# Side-chain swaps in a nanobody designed against a SiaC family protein

The target is a SiaC family regulatory phosphoprotein domain-containing protein from Bacteroidia.

Target sequence: MEALKILANESNPAVYFDCKHERFEIRGNSMPENARAFYEPIIAWLDNYADDPCPKTEMIFQMNLLNTSSTKLFIDIFKKINKIVDTGNSEVNVIWYYNYGDDDIWEVGVEFKDFCKSSFELIPIND

Starting nanobody, numbered sequentially along the chain: QVQLVESGGGSVQAGGSLRLSCAASGSIFEYNAMGWFRQAPGKEREGVAALEVFTRDPYYANSVKGRFTVSLDNAKNTVYLQMNSLKPEDTALYYCAATTTDSDELLDPSTMDYWGQGTQVTVSA

Co-folded model of the target and the binder:
């Protein structure tokens, strides 16, 4: 399966999903002009990945900013993560970074931890 | 406005070590690759080491393989060049560079879009 790579900018996060290098990362700011258009190919990639996943899937989220429309699309992302867990064919773990003192990102992470079927770590970043 | 700021240059005797740093003003994930280039007096600028930002795959010029290591720190938006076993022929102005282009020619200066101001490395015999 070909890797998904999207470079970051001020409005859109970086996305890198690559089974060969065992990296599954979304990082940066998320306030896309059209959240559905930005996230649709990401969700589709995960949906296809669930059909033949790698033995380990460590999904890293490091969001500096996550607007409401992006948070709604994250629900669909975590539905696909739960589908991957349900296959039983991948050991799935989620790592959710938040900047120390950023209650908004932390609280979104807590909500998705409750929703996610995999192990889920909330990790503060100082700096 | 992209800014790349090098530091860590200086003078050292042959056999010594130096560590260069390149701090990016934005996120390093805005780039496909970052790397180090050098220019000695009277010579053309040449690639030294480069790193694909997402895969962390490194690339080295033959003259530095086994002596230099390129690495990156995501949290600090910084790329490093660890230079060991330095030789007088390593004396040059060292530049940090970055590109958004997806290329297999990461040690070719023409692939790079953004450049730092450079930091001097001087290796005495």
């Amino acid at each position: 399966m070909e890797a998904l790579k999207i470079l970051a900018n001020e409005s859109n996060p970086a996305v890198y999903f690559d089974c060969k290098h065992e990296r599954f990362e979304i990082r940066g700011n998320s306030m896309p002009e059209n959240a559905r258009a930005f996230y649709e190919p990401i969700i589709a990639w995960l949906d296809n990945y669930a059909d033949d996943p790698c033995p380990k899937t460590e999904m890293i989220f490091q969001m500096n900013l996550l607007n409401t429309s992006s948070t709604k699309l994250f629900i669909d992302i975590f539905k696909k993560i739960n589908k991957i867990v349900d296959t039983g064919n991948s050991e799935v773990n989620v790592i959710w970074y938040y900047n120390y003192g950023d209650d908004d990102i932390w609280e979104v992470g807590v909500e998705f931890k409750d929703f996610c079927k995999s192990s889920f770590e909330l990790i503060p970043i100082n700096d | 406005q992209v800014q790349l700021v090098e530091s860590g240059g200086g003078s050292v005797q042959a056999g010594g070590s130096l560590r260069l740093s390149c701090a990016a003003s934005g996120s390093i994930f805005e780039y496909n690759a970052m790397g180090w280039f050098r220019q000695a007096p009277g010579k053309e600028r040449e690639g030294v080491a480069a790193l694909e930002v997402f895969t962390r795959d490194p690339y080295y010029a033959n003259s530095v393989k086994g002596r230099f290591t390129v690495s990156l720190d995501n949290a600090k938006n910084t790329v490093y060049l660890q230079m060991n076993s330095l030789k007088p022929e390593d004396t040059a102005l060292y530049y940090c560079a970055a590109t958004t282009t997806d290329s297999d020619e990461l040690l070719d200066p023409s692939t790079m879009d953004y450049w730092g101001q450079g930091t001097q490395v001087t290796v005495s015999a």

Every structure and every statement about binding here comes from computation, not from experiment.

1. The swaps F54->S + D57->G greatly reduced predicted binding relative to the starting design. In CDR2 of the nanobody, F54 had rested against the target's K5, L7, A14 and Y16, while D57 had only grazed target H21. The variant could not be placed reliably on the target. Serine is too small and polar to cover the surface that a phenyl ring covers, and glycine can loosen a loop, so either swap may have contributed.

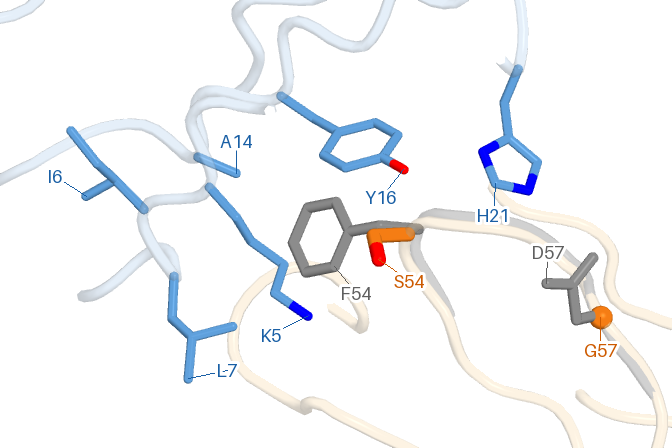
F54->S + D57->G laid onto the earlier design's pose near target K5, L7, A14, Y16 and H21, with old side chains in gray, new ones in orange and target residues in blue. Throughout, dashed lines are the polar contacts of just the one model drawn; some don't hold up in repeat predictions, and the text doesn't count them.

2. With F54->M alone, the variant scored below the starting design. Methionine kept the position hydrophobic, yet no dependable binding pose emerged. This suggested that the patch formed by target K5, L7, A14 and Y16 needed more than a greasy side chain, perhaps the flat, rigid face of a ring.

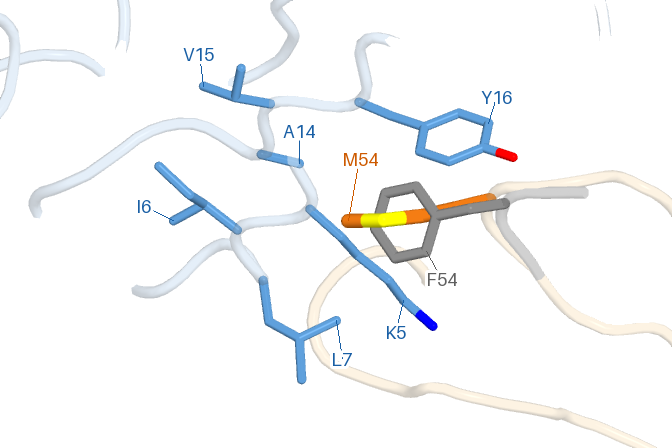
F54->M beside target K5, L7, A14 and Y16.

3. T55->S improved predicted binding by a large margin, and the variant became the current lead. This CDR2 residue lay against H21, in a helical segment of the target, both before and after the swap, so the contacts did not explain the gain. Serine keeps threonine's hydroxyl but lacks its methyl branch, which may have let the loop settle more comfortably.

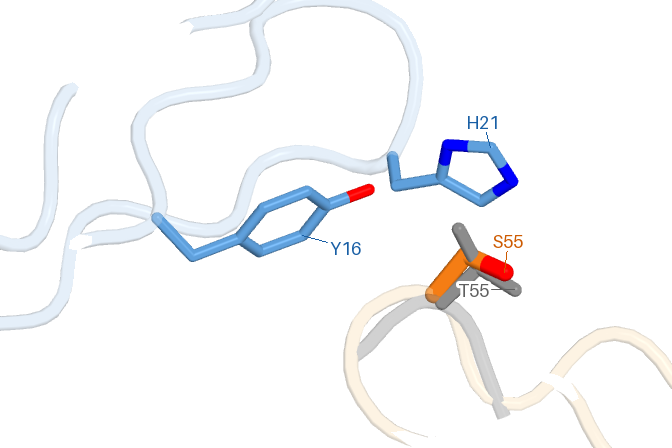
T55->S with target Y16 and H21.

4. Y31->K + F54->Y scored far below the current lead. Y31, in CDR1, had merely brushed target L7, whereas F54 had occupied the patch around target A14 and Y16. The variant's placement was uncertain. Tyrosine kept the ring but added a hydroxyl that needs room and a polar partner, and lysine brought positive charge toward a region that includes target K5. The two effects could not be separated.

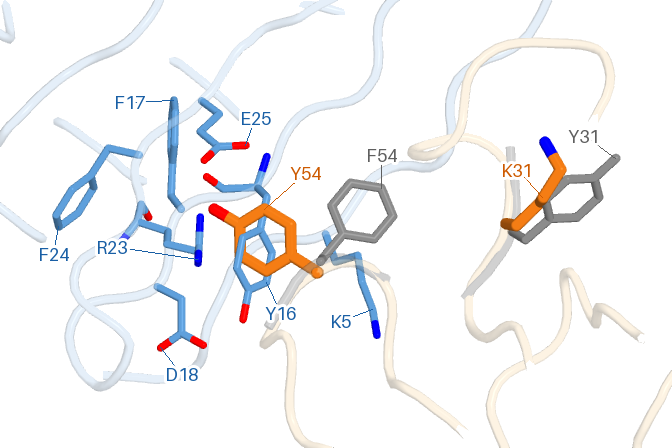
Y31->K + F54->Y laid onto the earlier design's pose, with target residues including K5, Y16, D18, R23 and E25.

5. Predicted binding was essentially unchanged by P58->T, and the swap was not kept. Neither residue at this CDR2 position made lasting contact with the target. The backbone restraint that proline supplies was apparently dispensable here.

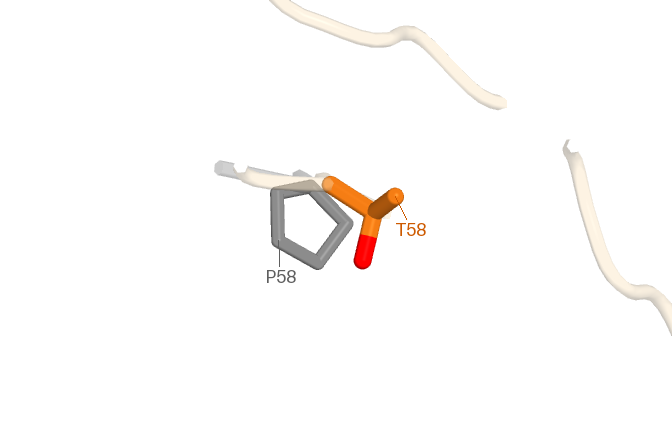
P58->T, with no target residue near enough to be drawn.

6. I28->V + Y31->F outperformed the current lead in silico, and both CDR1 swaps were carried forward alongside S55. Position 28 stayed out of regular contact with the target, and F31 skimmed target L7 just as Y31 had. The contacts therefore offered no explanation. Removing a methylene group and a hydroxyl may have subtly altered how the loop sat, but neither swap could be credited individually.

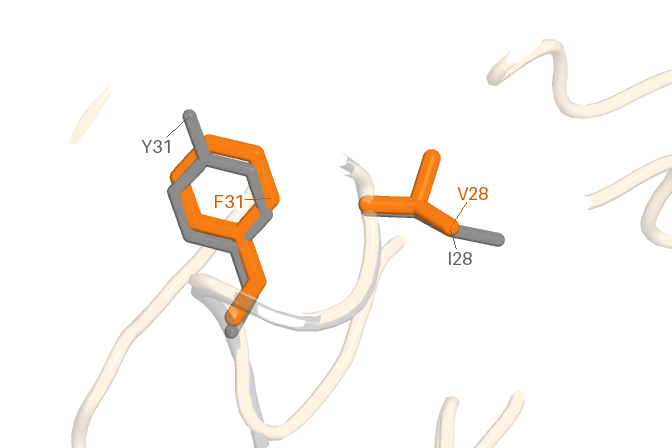
I28->V + Y31->F, with no target residue within drawing range.

7. The D102->E variant scored about level with the current lead and was set aside. In CDR3, D102 had formed a salt bridge with target K5, and glutamate formed it too. The long, flexible lysine could presumably meet a carboxylate on either length of side chain.

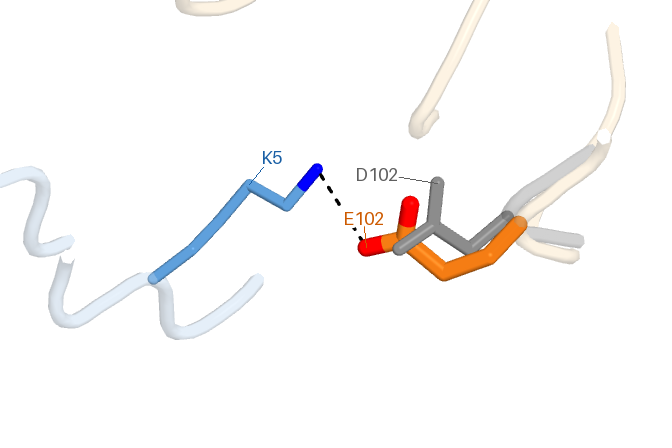
D102->E with target K5.

8. D113->Q left predicted binding much as it was, and the current lead stood. This CDR3 position had no persistent partner on the target as either aspartate or glutamine. Removing a negative charge outside the contact surface thus made little apparent difference.

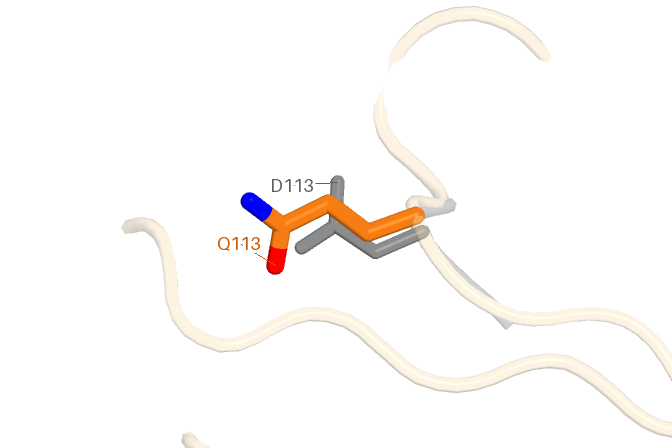
D113->Q, with no target residue close enough to appear.

9. E105->D + T111->S performed on a par with the current lead in silico and was not adopted. Both swaps trimmed a CDR3 side chain while preserving its acidic or hydroxyl character. Neither position engaged the target consistently before or afterward, which fitted the neutral result.

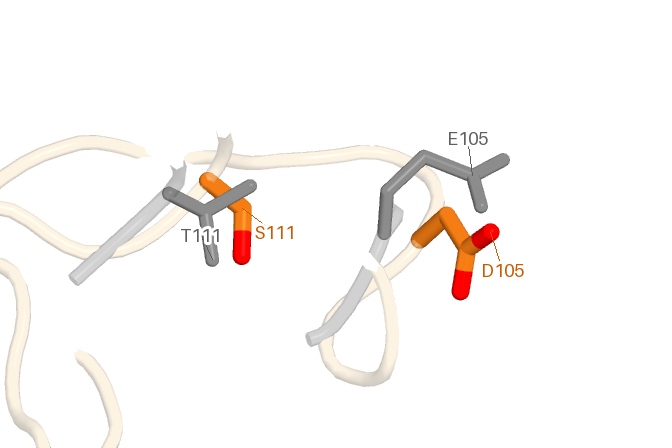
E105->D + T111->S, with no target residue nearby to draw.

10. Predicted binding fell sharply with S55->P + D102->E. In the current lead, the nanobody's S55 had touched target H21 and its D102 had paired with target K5, but the variant yielded no trustworthy pose. Since D102->E alone had been neutral, proline was the likely cause. It removes both the hydroxyl and the backbone NH and restricts the backbone angles, which may have distorted the loop immediately next to F54.

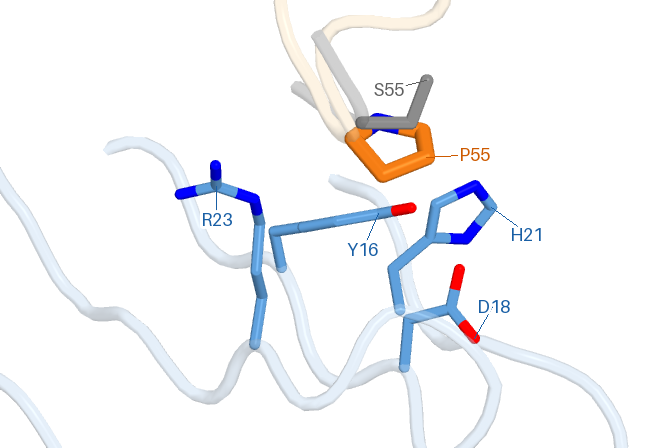
S55->P laid onto the earlier design's pose, with target Y16, D18, H21 and R23.

11. The N32->R variant underperformed the current lead in silico by a wide margin. N32, in CDR1, had made a hydrogen bond to target K5. Arginine lost that bond and instead lay against target K5 and L7, placing its positive charge close to the lysine's. The added packing probably could not make up for exchanging a hydrogen bond for charge repulsion.

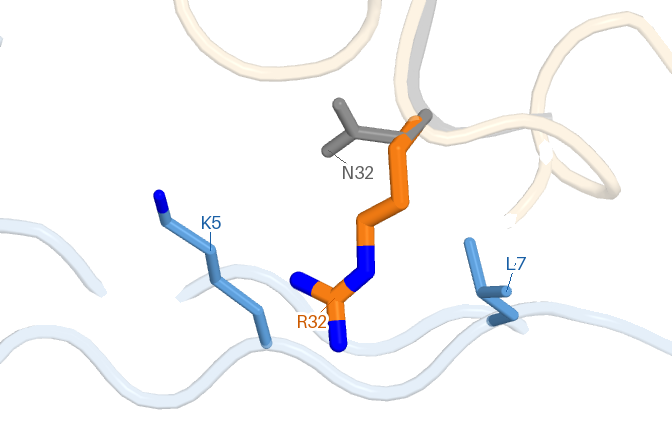
N32->R with target K5 and L7.

12. D102->E + T111->S produced no appreciable change in predicted binding, so the current lead was retained. E102 preserved the salt bridge to target K5, and position 111 still had no stable contact. Elsewhere in CDR3, T100 ceased to rest on target L7. That this came at no evident cost hinted that the contact was a minor one.

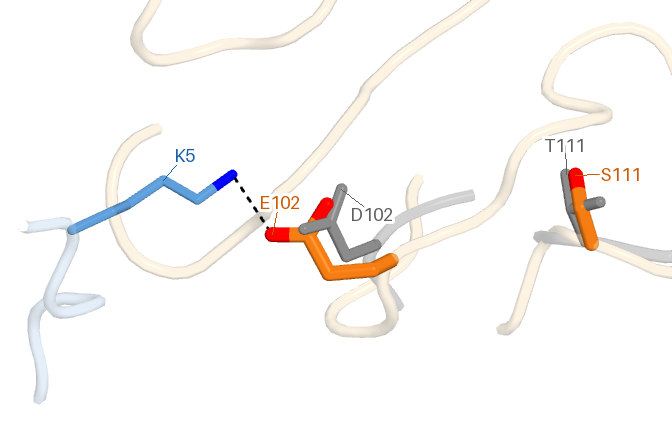
D102->E + T111->S with target K5.

13. With F31->R + F54->P, predicted binding was severely reduced. The nanobody's F31 had made only glancing contact with target L7, and its F54 had covered target K5, L7, A14 and Y16. No convincing pose was found for the variant. Proline lacks the reach of a phenyl ring and constrains the backbone, while arginine added positive charge to CDR1, and either could have been harmful.

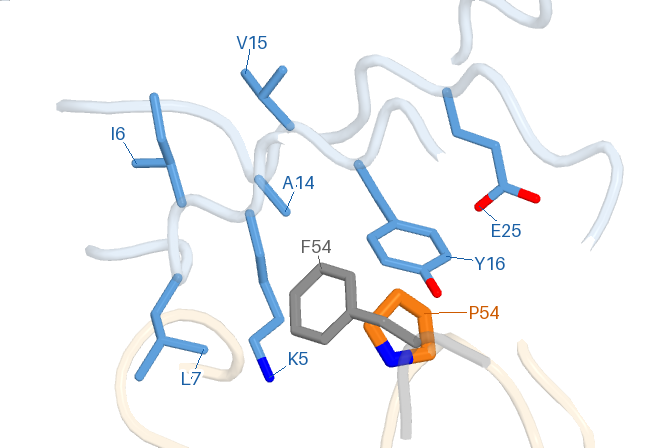
F54->P laid onto the earlier design's pose, with target residues including K5, L7, A14 and Y16.

14. T100->S scored roughly the same as the current lead and was not carried forward. Threonine at this CDR3 position had leaned on target L7, whereas serine, lacking the methyl group, scarcely reached it. As in variant 12, weakening this contact seemed to matter little.

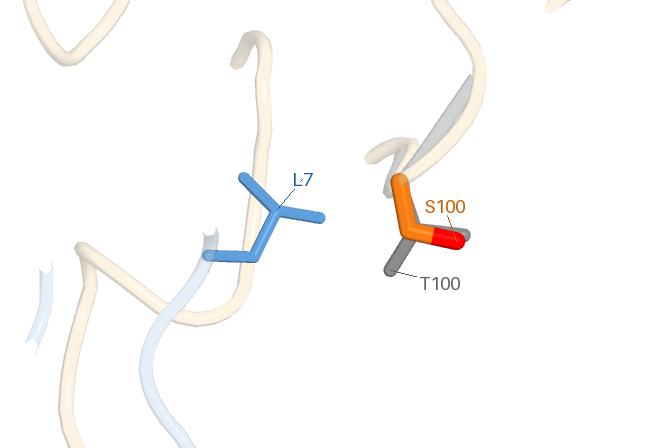
T100->S with target L7.

15. F54->I + R56->E fell far below the current lead in predicted binding. In CDR2, R56 had lain against target R23 despite their shared positive charge, so glutamate might in principle have offered an attraction. The variant had no reliable pose, however, in which such a pairing could be assessed. Branched isoleucine may have fitted poorly where F54 had met target A14 and Y16, leaving the effect of the charge reversal itself unknown.

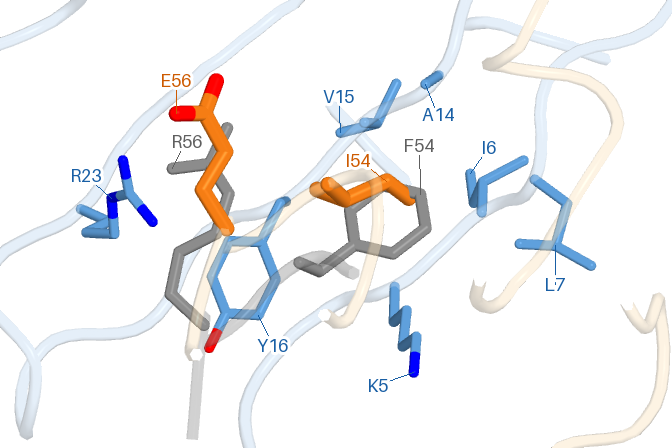
F54->I + R56->E with target residues including K5, L7, A14, Y16 and R23.

16. F54->L + D57->S markedly underperformed the current lead in silico. In that lead, the nanobody's D57 rested against target H21 and hydrogen-bonded to it, while F54 held its usual patch. The variant's position on the target was not well defined. Leucine is hydrophobic but has no flat aromatic face, and serine is shorter than aspartate and uncharged, so both contacts may have suffered.

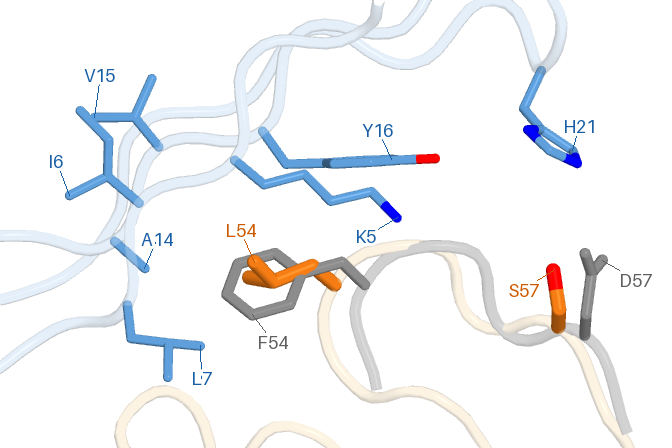
F54->L + D57->S with target residues including K5, L7, A14, Y16 and H21.

17. After F29->Y, predicted binding was effectively unchanged, and the swap was not taken up. Both CDR1 residues made a backbone-to-backbone hydrogen bond with target A8 and lay against target A14 and R27. The hydrogen bond did not involve the side chain and the ring was preserved, so the extra hydroxyl seemed to be accommodated without benefit.

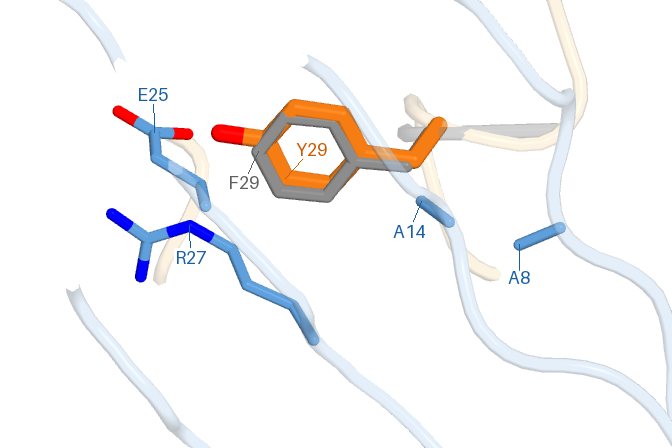
F29->Y with target A8, A14, E25 and R27.

The best design overall was variant 6, which carried I28->V + Y31->F + T55->S. Its predicted binding was greatly improved over the start, and its modelled interface was of moderate confidence.

Final sequence: QVQLVESGGGSVQAGGSLRLSCAASGSVFEFNAMGWFRQAPGKEREGVAALEVFSRDPYYANSVKGRFTVSLDNAKNTVYLQMNSLKPEDTALYYCAATTTDSDELLDPSTMDYWGQGTQVTVSA

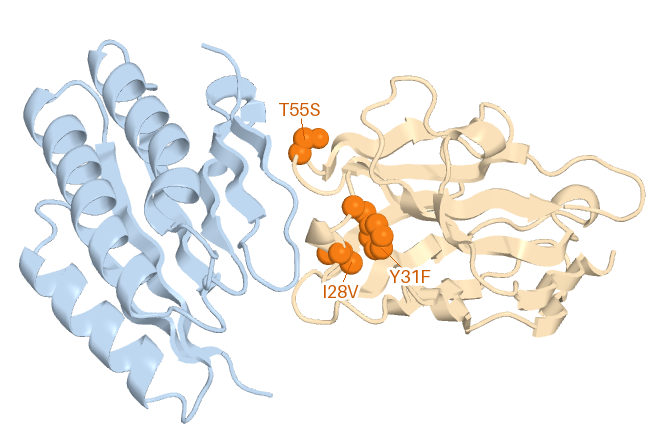
The final complex, with the target in pale blue, the nanobody in pale orange and the side chains that differ from the start as orange spheres.

For this target, the predictions favor phenylalanine at nanobody position 54, set against the strand residues K5, A14 and Y16 and the loop residue L7. Every variant that replaced it scored lower, although only methionine was tested alone. Beside it, they favor a small serine at 55 against target H21, over threonine and apparently over proline. D57 also hydrogen-bonded to that histidine, but its separate contribution was not established, nor was that of R56 next to target R23.

Around target K5, the predictions favor a neutral hydrogen-bonding asparagine at nanobody position 32, with aspartate or glutamate at 102 supplying a salt bridge. Either phenylalanine or tyrosine served at 29, against target A14 and R27 and with its backbone bonded to target A8, which the nanobody's E30 also touched. V28 and F31 were favored as a pair, while positions 58, 100, 105, 111 and 113 tolerated the swaps tried. The changes the predictions most clearly argue against are replacing F54, putting proline at 55 and introducing arginine at 32 beside the target's lysine.